# Pairing a two-helix minibinder with bacterial S23 ribosomal protein

The site on bacterial S23 ribosomal protein poses a mixed chemical problem. One end is rich in positively charged arginines, the middle has small residues that leave backbone accessible, and the other end sets hydrophobic side chains beside polar ones. A binder lying along it meets all three surfaces at once.

Target sequence: MSQSSYKDLIAWQKGMGLVAAIYDATEGFPPHEQFGLVSQMRRAAVSVPSNIAEGKAHYSNRDFVRFLRHARGSLAEIETQVLIAQQRQYLPATTTTKLTQQLDELGRILSGLINSLKERERAQDPELGTQD

Starting binder: QSLKDRKFEALEEIYNELQDEYISLEDKEDALEADPDASEEDGEGTEAKIEEVQEKMSEVNYAAAAVLAQ

A model of the two together, with the target as the first chain:
């Protein structure tokens, strides 16, 4: 099984970038949040590329879609946590805007990939993998 | 406590309820995948509900962001 197959996915690459961004953003949070919001945000961020990679390793589009939905669910969780962090004044509005834009972009990519896979499943077209 | 803070907290509570529902639906999806007696219709129904809950969560996050921008 090729180790590089999921690494070629734009969604995975942007998921890895999101992880780095969340780790950087949470560096300055108060010490009492280390086992609270910091831990939760970093766990949710890591689950995004992890679910994308695990879903790609499966042979069925239905399984891949299931894992992609889990990743999209983690994006919503991260967005809420980022907004909570802004409300608590742990993050400035400028950082929150940048993170939210990054989350929105990845969410659109995941939704597009999910829809494409669901269309491929319904069409049952073995040639769908070719560029049109 | 400001009105803005109370609006944000109300949205956070709604999000938490949606998150609980989402987690429950994920658990159901995992159980259906492992259940040899589960029908395709059961799986499709759960998937549709997950999509609906995720859309609502996105709407709540949008509303919460709008409150913070005030």
């Amino acid at each position: 099984m090729s180790q590089s197959s999921y690494k070629d996915l734009i969604a995975w690459q942007k998921g890895m970038g999101l992880v780095a961004a969340i780790y950087d953003a949470t560096e300055g949070f108060p010490p009492h949040e280390q086992f609270g919001l910091v831990s939760q945000m970093r766990r949710a961020a890591v689950s995004v590329p992890s679910n994308i990679a695990e879903g790609k390793a499966h042979y069925s589009n239905r399984d891949f879609v299931r894992f992609l939905r889990h990743a999209r669910g983690s994006l919503a969780e991260i967005e809420t946590q980022v907004l909570i962090a802004q409300q608590r004044q742990y993050l400035p509005a400028t950082t929150t805007t940048k993170l939210t834009q990054q989350l929105d972009e990845l969410g659109r990519i995941l939704s597009g990939l999910i829809n494409s896979l669901k269309e491929r499943e319904r069409a049952q077209d073995p040639e769908l993998g070719t560029q049109d | 406590q400001s009105l803005k803070d109370r609006k944000f907290e109300a949205l956070e509570e709604i999000y938490n309820e949606l998150q609980d529902e989402y987690i429950s639906l994920e658990d159901k999806e995992d159980a259906l995948e492992a259940d040899p007696d589960a029908s395709e219709e059961d799986g499709e129904g759960t998937e549709a509900k997950i999509e609906e809950v995720q859309e609502k969560m996105s709407e709540v996050n949008y509303a919460a962001a709008a409150v913070l921008a005030q």

All structures and outcomes here come from comparing computed models of the interface, and none is measured. Each variant is built on the best design so far, the incumbent, and changed positions always belong to the binder.

## The second helix along the target

Changing E to K at position 51 and A to Q at position 65 produces far looser predicted binding than the starting design. Binder E51 forms salt bridges with target R72 and K118, while A65 rests against target L83. The variant cannot be placed reliably. Repulsion between the new lysine and those positive residues is a likely cause, although neither change is tested alone.

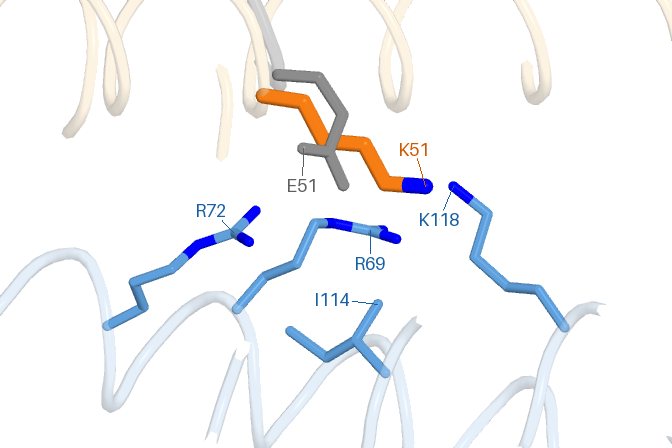
E to K at position 51 is overlaid on the earlier pose, with the old side chain gray, the new one orange, and target R69, R72, I114 and K118 blue. Here and below, any dashes link polar atoms that lie close in one sampled model; the description keeps to bonds found in a majority of the models.

The binder carrying E to W at position 47 and L to Y at position 68 shows a large loss of predicted affinity against the incumbent. Binder E47 pairs with target R69, and L68 fits against target L83, Q86 and Q87. No dependable arrangement emerges, which could reflect lost charge, added bulk or both.

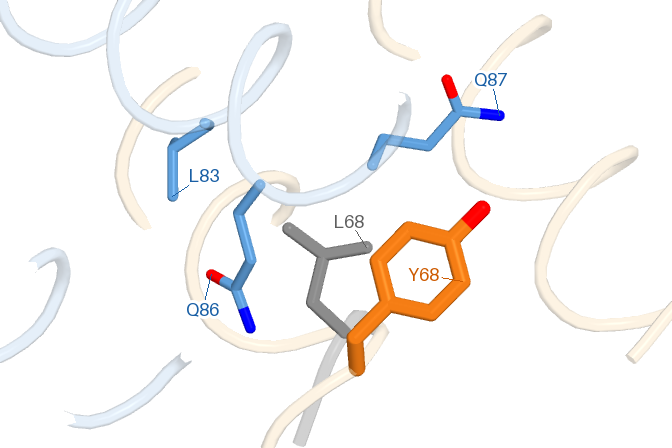
L to Y at position 68 is overlaid on the earlier pose beside target L83, Q86 and Q87.

For Q to W at position 54 with A to V at position 65, the prediction in a word is worse, and by a wide margin. Binder Q54 hydrogen-bonds to target R72 and the backbone of R69. The new contacts are uncertain, but tryptophan probably cannot reproduce the amide's bonds, and branched valine may sit awkwardly by target L83.

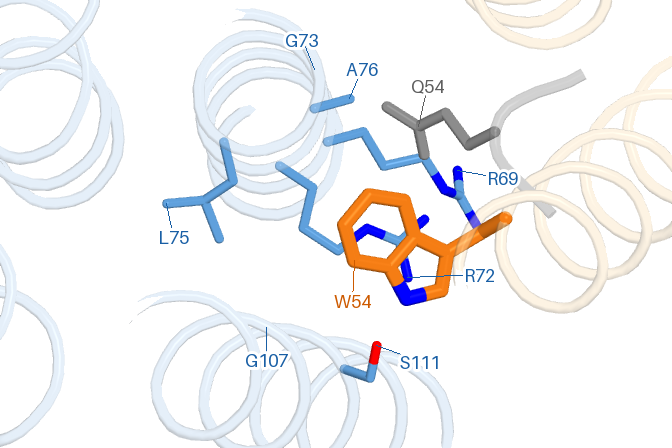
Q to W at position 54 is shown with target R69, R72, G73, L75, A76, G107 and S111.

## The first helix and target H70

With E to D at position 26 in place, modelled binding is stronger, and this variant becomes the incumbent. The glutamate only leans on target H70. Aspartate, one methylene shorter, keeps that contact and adds a hydrogen bond to the histidine. Its carboxylate seems better positioned, enough to outweigh the loss of binder Y22's hydrogen bond to the target R69 backbone.

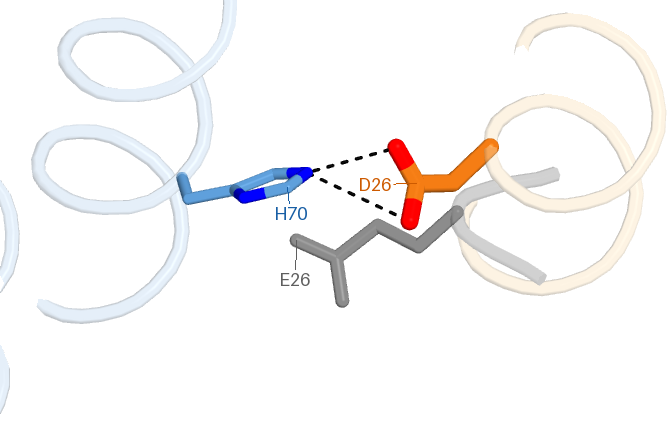
E to D at position 26 is shown beside target H70.

Changing F to M at position 8 and Y to K at position 22 produces much looser predicted binding than the incumbent. Binder F8 covers target L83, I84 and Q87, whereas Y22 now only grazes target R69 and H70. The variant's position is unresolved. Flexible methionine may replace the ring poorly, and lysine brings positive charge near an arginine.

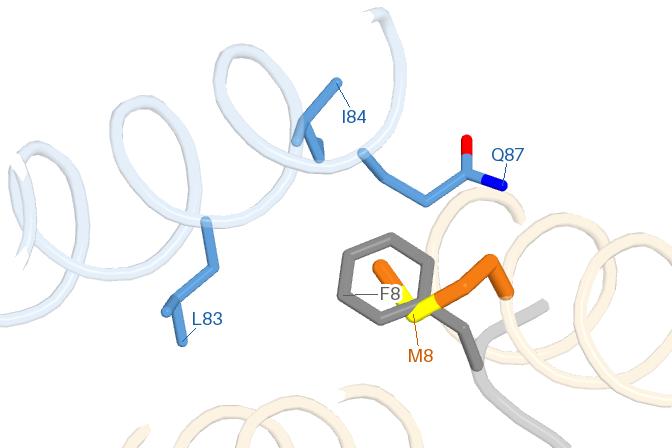
F to M at position 8 is shown with target L83, I84 and Q87.

Compared with the incumbent, the binder carrying D to Y at position 26 shows a large loss of computed affinity. The aspartate's hydrogen bond to target H70 gives way to a complex too uncertain to read. Since both acids fare better here, tyrosine probably suffers from its size, its lack of charge or both.

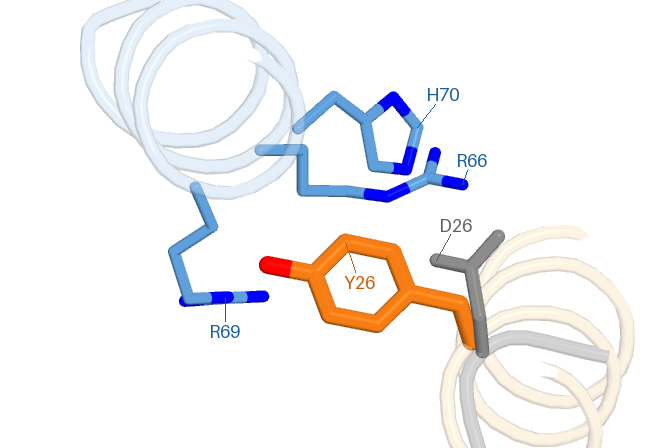
D to Y at position 26 is overlaid on the earlier pose near target R66, R69 and H70.

## The arginine-rich patch

Taken together, E to Q at position 12, E to L at position 29 and E to D at position 51 are predicted to be far better, and all three are carried forward. Binder D51 keeps the salt bridges to target R72 and K118 and adds one to R69. Binder L29 still lies against target R66 but gives up bridges to R66 and R69, while binder Q12 only brushes target T80 and I84, where glutamate sat against I84.

Elsewhere, binder D26 gains a salt bridge and a backbone hydrogen bond with target R66, binder Q54 settles against target R72, and binder N61 loses its packing with target T80. The shorter acid at 51 plausibly nests better among the positive charges, but the credit belongs to the set.

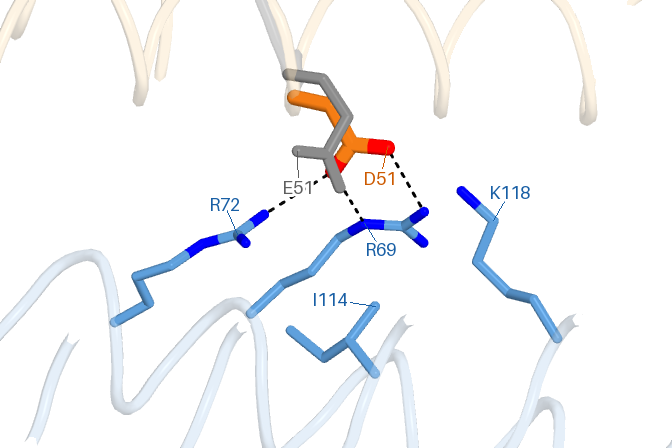
E to D at position 51 is shown with target R69, R72, I114 and K118.

With D to W at position 51 in place, binding is expected to be much weaker than for the incumbent. The carboxylate linking target R69, R72 and K118 is gone, and no trustworthy placement remains. A large neutral ring presumably cannot satisfy this cluster of charges.

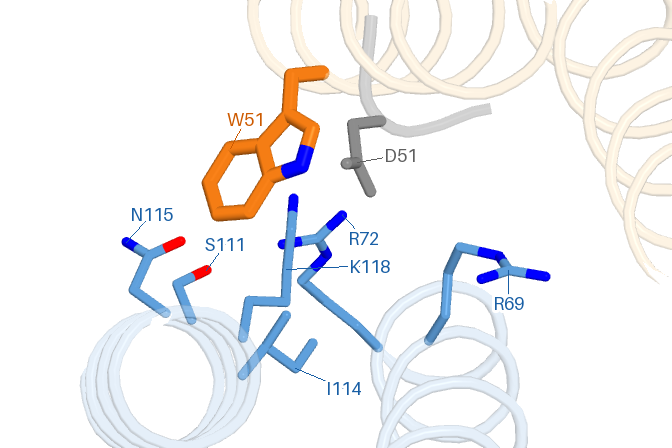
D to W at position 51 is shown with target R69, R72, S111, I114, N115 and K118.

## The central strip and its flanks

Changing Y to K at position 62 and A to Q at position 65 produces tighter predicted binding, and both join the incumbent. Neither residue at 62 keeps steady contact with the target. At 65, alanine scarcely reaches target L83, whereas glutamine lies against it and hydrogen-bonds to target T100. That reach is the likelier explanation, and it suggests that lysine at 51 was the liability when Q65 first appeared.

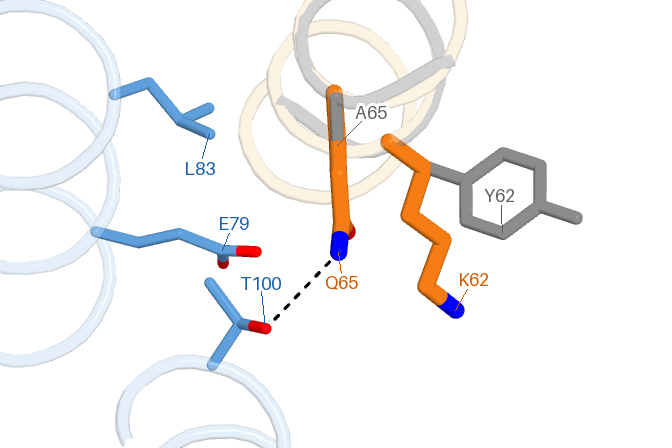
A to Q at position 65 and Y to K at position 62 are shown with target E79, L83 and T100.

The binder carrying Y to R at position 15, E to Y at position 47 and Q to M at position 54 shows a steep loss of predicted affinity. Binder Y15 hydrogen-bonds to the backbone of target A76 and E77 and presses against A76 and T80. Binder E47 touches target R69, and Q54 bonds to target R69 and R72. The variant has no reliable fit, perhaps because arginine lacks the ring and methionine lacks the amide.

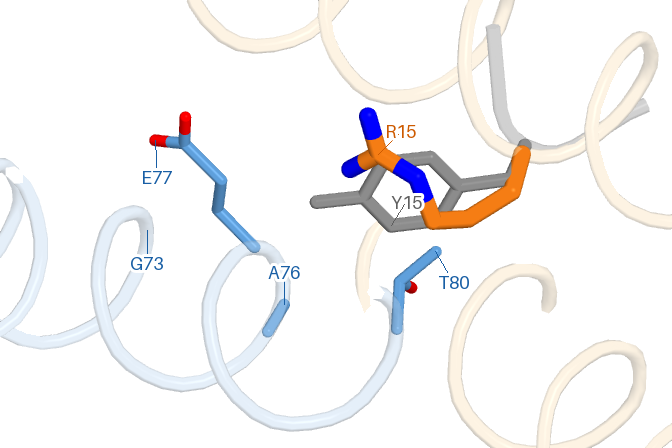
Y to R at position 15 is shown with target G73, A76, E77 and T80.

Summed up in a word, the prediction for L to H at position 68 is worse. Histidine keeps leucine's contacts with target L83, Q86 and Q87 and even adds a hydrogen bond to Q86, so the contacts do not explain the loss. Stripping water from a polar ring may cost more than the bond returns.

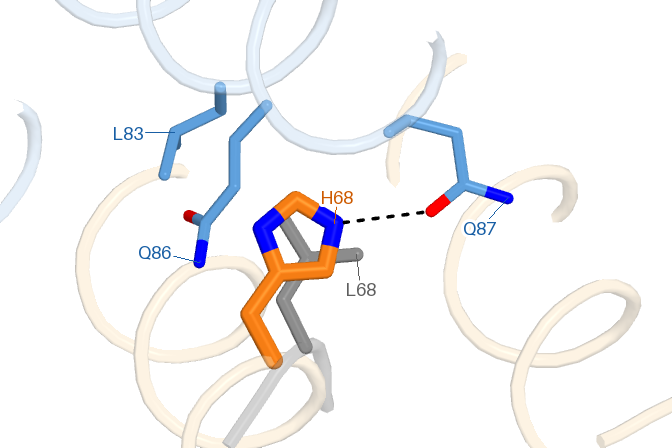
L to H at position 68 is shown with target L83, Q86 and Q87.

With E to Q at position 33 in place, modelled binding is about the same, so the incumbent stays. A salt bridge to target R66 becomes a hydrogen bond. The charge may be dispensable because binder D26 and D30 also pair with that arginine.

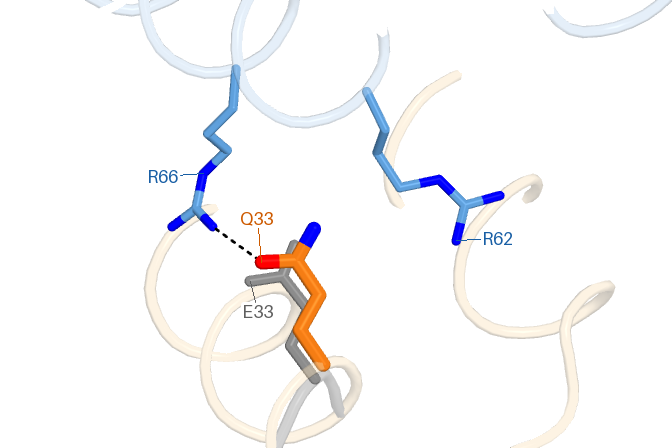
E to Q at position 33 is shown with target R62 and R66.

Changing Q to V at position 12 and Y to L at position 15 produces far looser computed binding than the incumbent. The new contacts cannot be established. Binder Q12 only skims target I84, so suspicion falls on position 15, where leucine has no hydroxyl to offer the backbone of target A76 and E77.

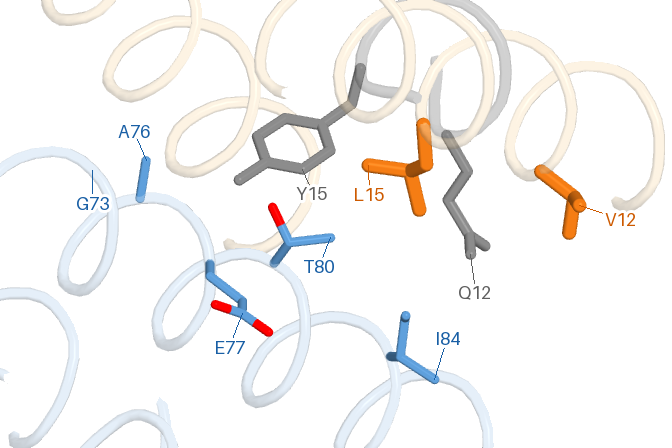
Y to L at position 15 and Q to V at position 12 are overlaid on the earlier pose with target G73, A76, E77, T80 and I84.

The binder carrying F to L at position 8, N to H at position 61 and L to F at position 68 shows a large drop in predicted affinity. Binder N61 hydrogen-bonds to target T80 and the A76 backbone while touching E79 and L83. Binder F8 and L68 both meet target L83 and Q87. With no settled geometry for the variant, any of these altered shapes could be responsible.

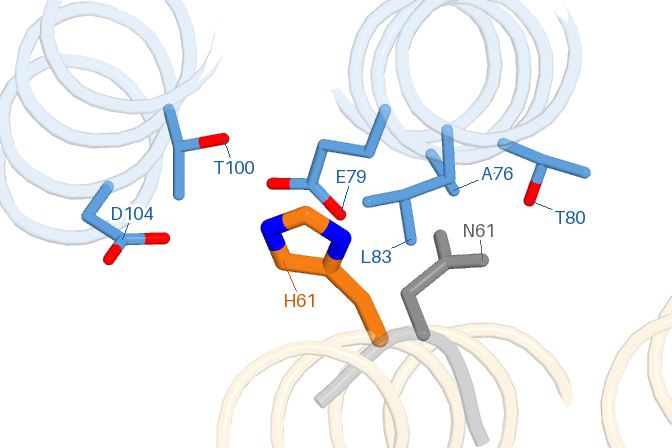
N to H at position 61 is shown with target A76, E79, T80, L83, T100 and D104.

For D to S at position 26, N to Y at position 61 and Q to D at position 65, the computed verdict is far worse. The changes disturb residues bonded to target R66 and H70, A76 and T80, and T100, respectively, and leave the binder's placement in doubt. Serine cannot form a salt bridge, tyrosine may crowd the centre, and aspartate may fall short of target T100.

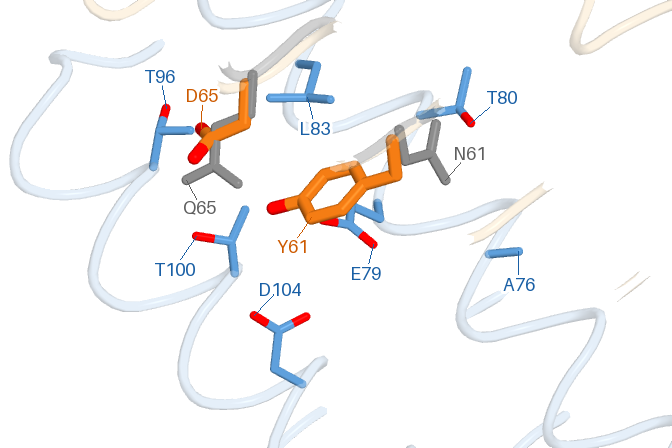
N to Y at position 61 and Q to D at position 65 are overlaid on the earlier pose with target A76, E79, T80, L83, T96, T100 and D104.

## Contacts across both helices

With E to A at position 44, D to E at position 51 and Q to A at position 65 in place, predicted binding is weaker than for the incumbent. Binder A44 loses a faint contact with target L128, E51 bridges target R69 and R72 but misses K118, and A65 keeps target L83 but loses T100. Binder L29 also leaves target R66. The result fits a preference for D51 and Q65 without separating their effects.

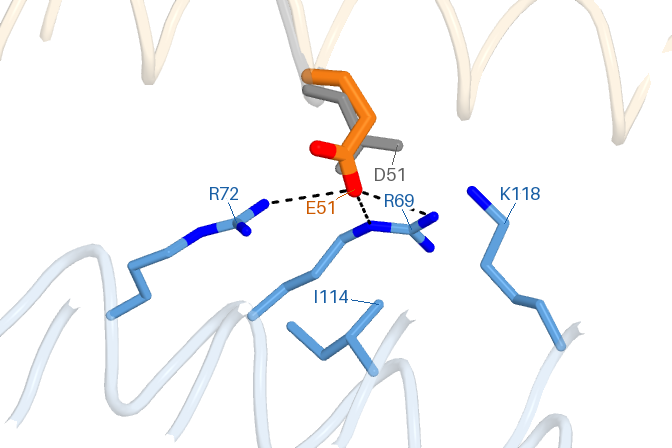
D to E at position 51 is shown with target R69, R72, I114 and K118.

Changing F to E at position 8 and D to E at position 30 produces looser modelled binding. The binder adopts a different pose, in which neither glutamate holds a steady contact. The ring's packing against target L83, I84 and Q87 is lost, as is position 30's bridge to target R66. A carboxylate is probably a poor partner for the hydrophobic patch.

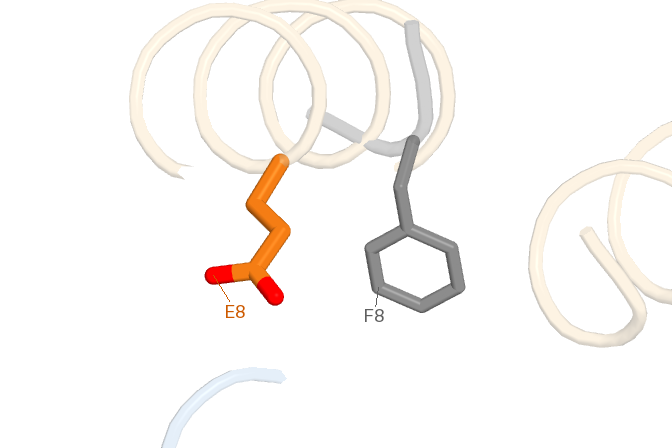
F to E at position 8 is shown with the old binder laid onto the new pose and no target residue near enough to draw.

The binder carrying Q to M at position 1, Q to W at position 19 and Y to K at position 22 shows a large loss of expected affinity. Position 1 has no steady contact either way, W19 gains one with target E77, and K22 grazes target G73 in place of R69 and H70. Meanwhile, unchanged binder D26 loses its bonds to target R66 and H70, which may outweigh the added packing.

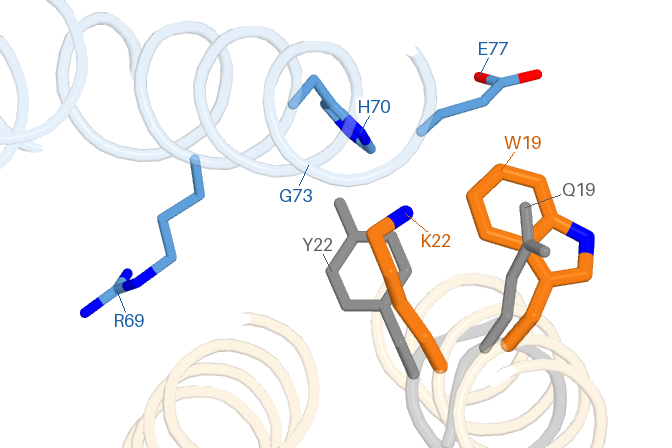
Y to K at position 22 and Q to W at position 19 are shown with target R69, H70, G73 and E77.

## The whole interface

The best design combines E to Q at position 12, E to D at positions 26 and 51, E to L at position 29, Y to K at position 62 and A to Q at position 65. It is predicted to bind far better than the start, with a confidently modelled interface.

Final binder: QSLKDRKFEALQEIYNELQDEYISLDDKLDALEADPDASEEDGEGTEAKIDEVQEKMSEVNKAAQAVLAQ

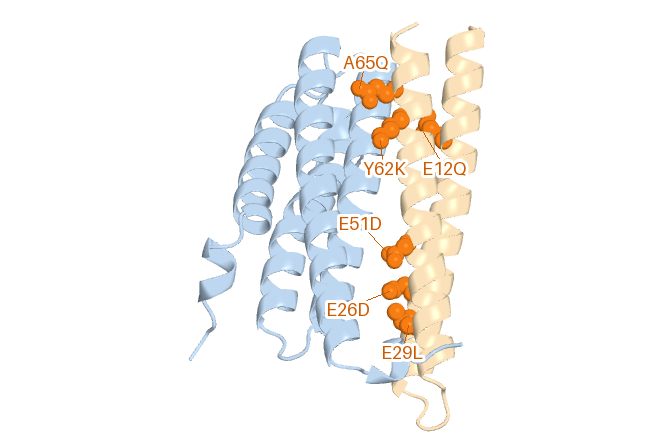
The final complex has the target in pale blue, the binder in pale orange, and side chains that differ from the start as orange spheres.

At the positive end of the site, the predictions favor short acids: binder D26 beside target R66 and H70, and binder D51 among target R69, R72 and K118. Position 33 tolerates a neutral amide. In the middle, they favor keeping binder Y15, Q54 and N61, whose hydroxyl and amides reach target backbone, although these were only varied alongside other changes. Around target L83, they favor hydrophobic F8 and L68 on the binder, with a glutamine at 65 reaching target T100.

The predictions argue against bulky aromatics at 26 and 51 and histidine at 68. Less directly, they warn against positive charge at 22 or 51, an acid at 8, and rings in place of the central amides.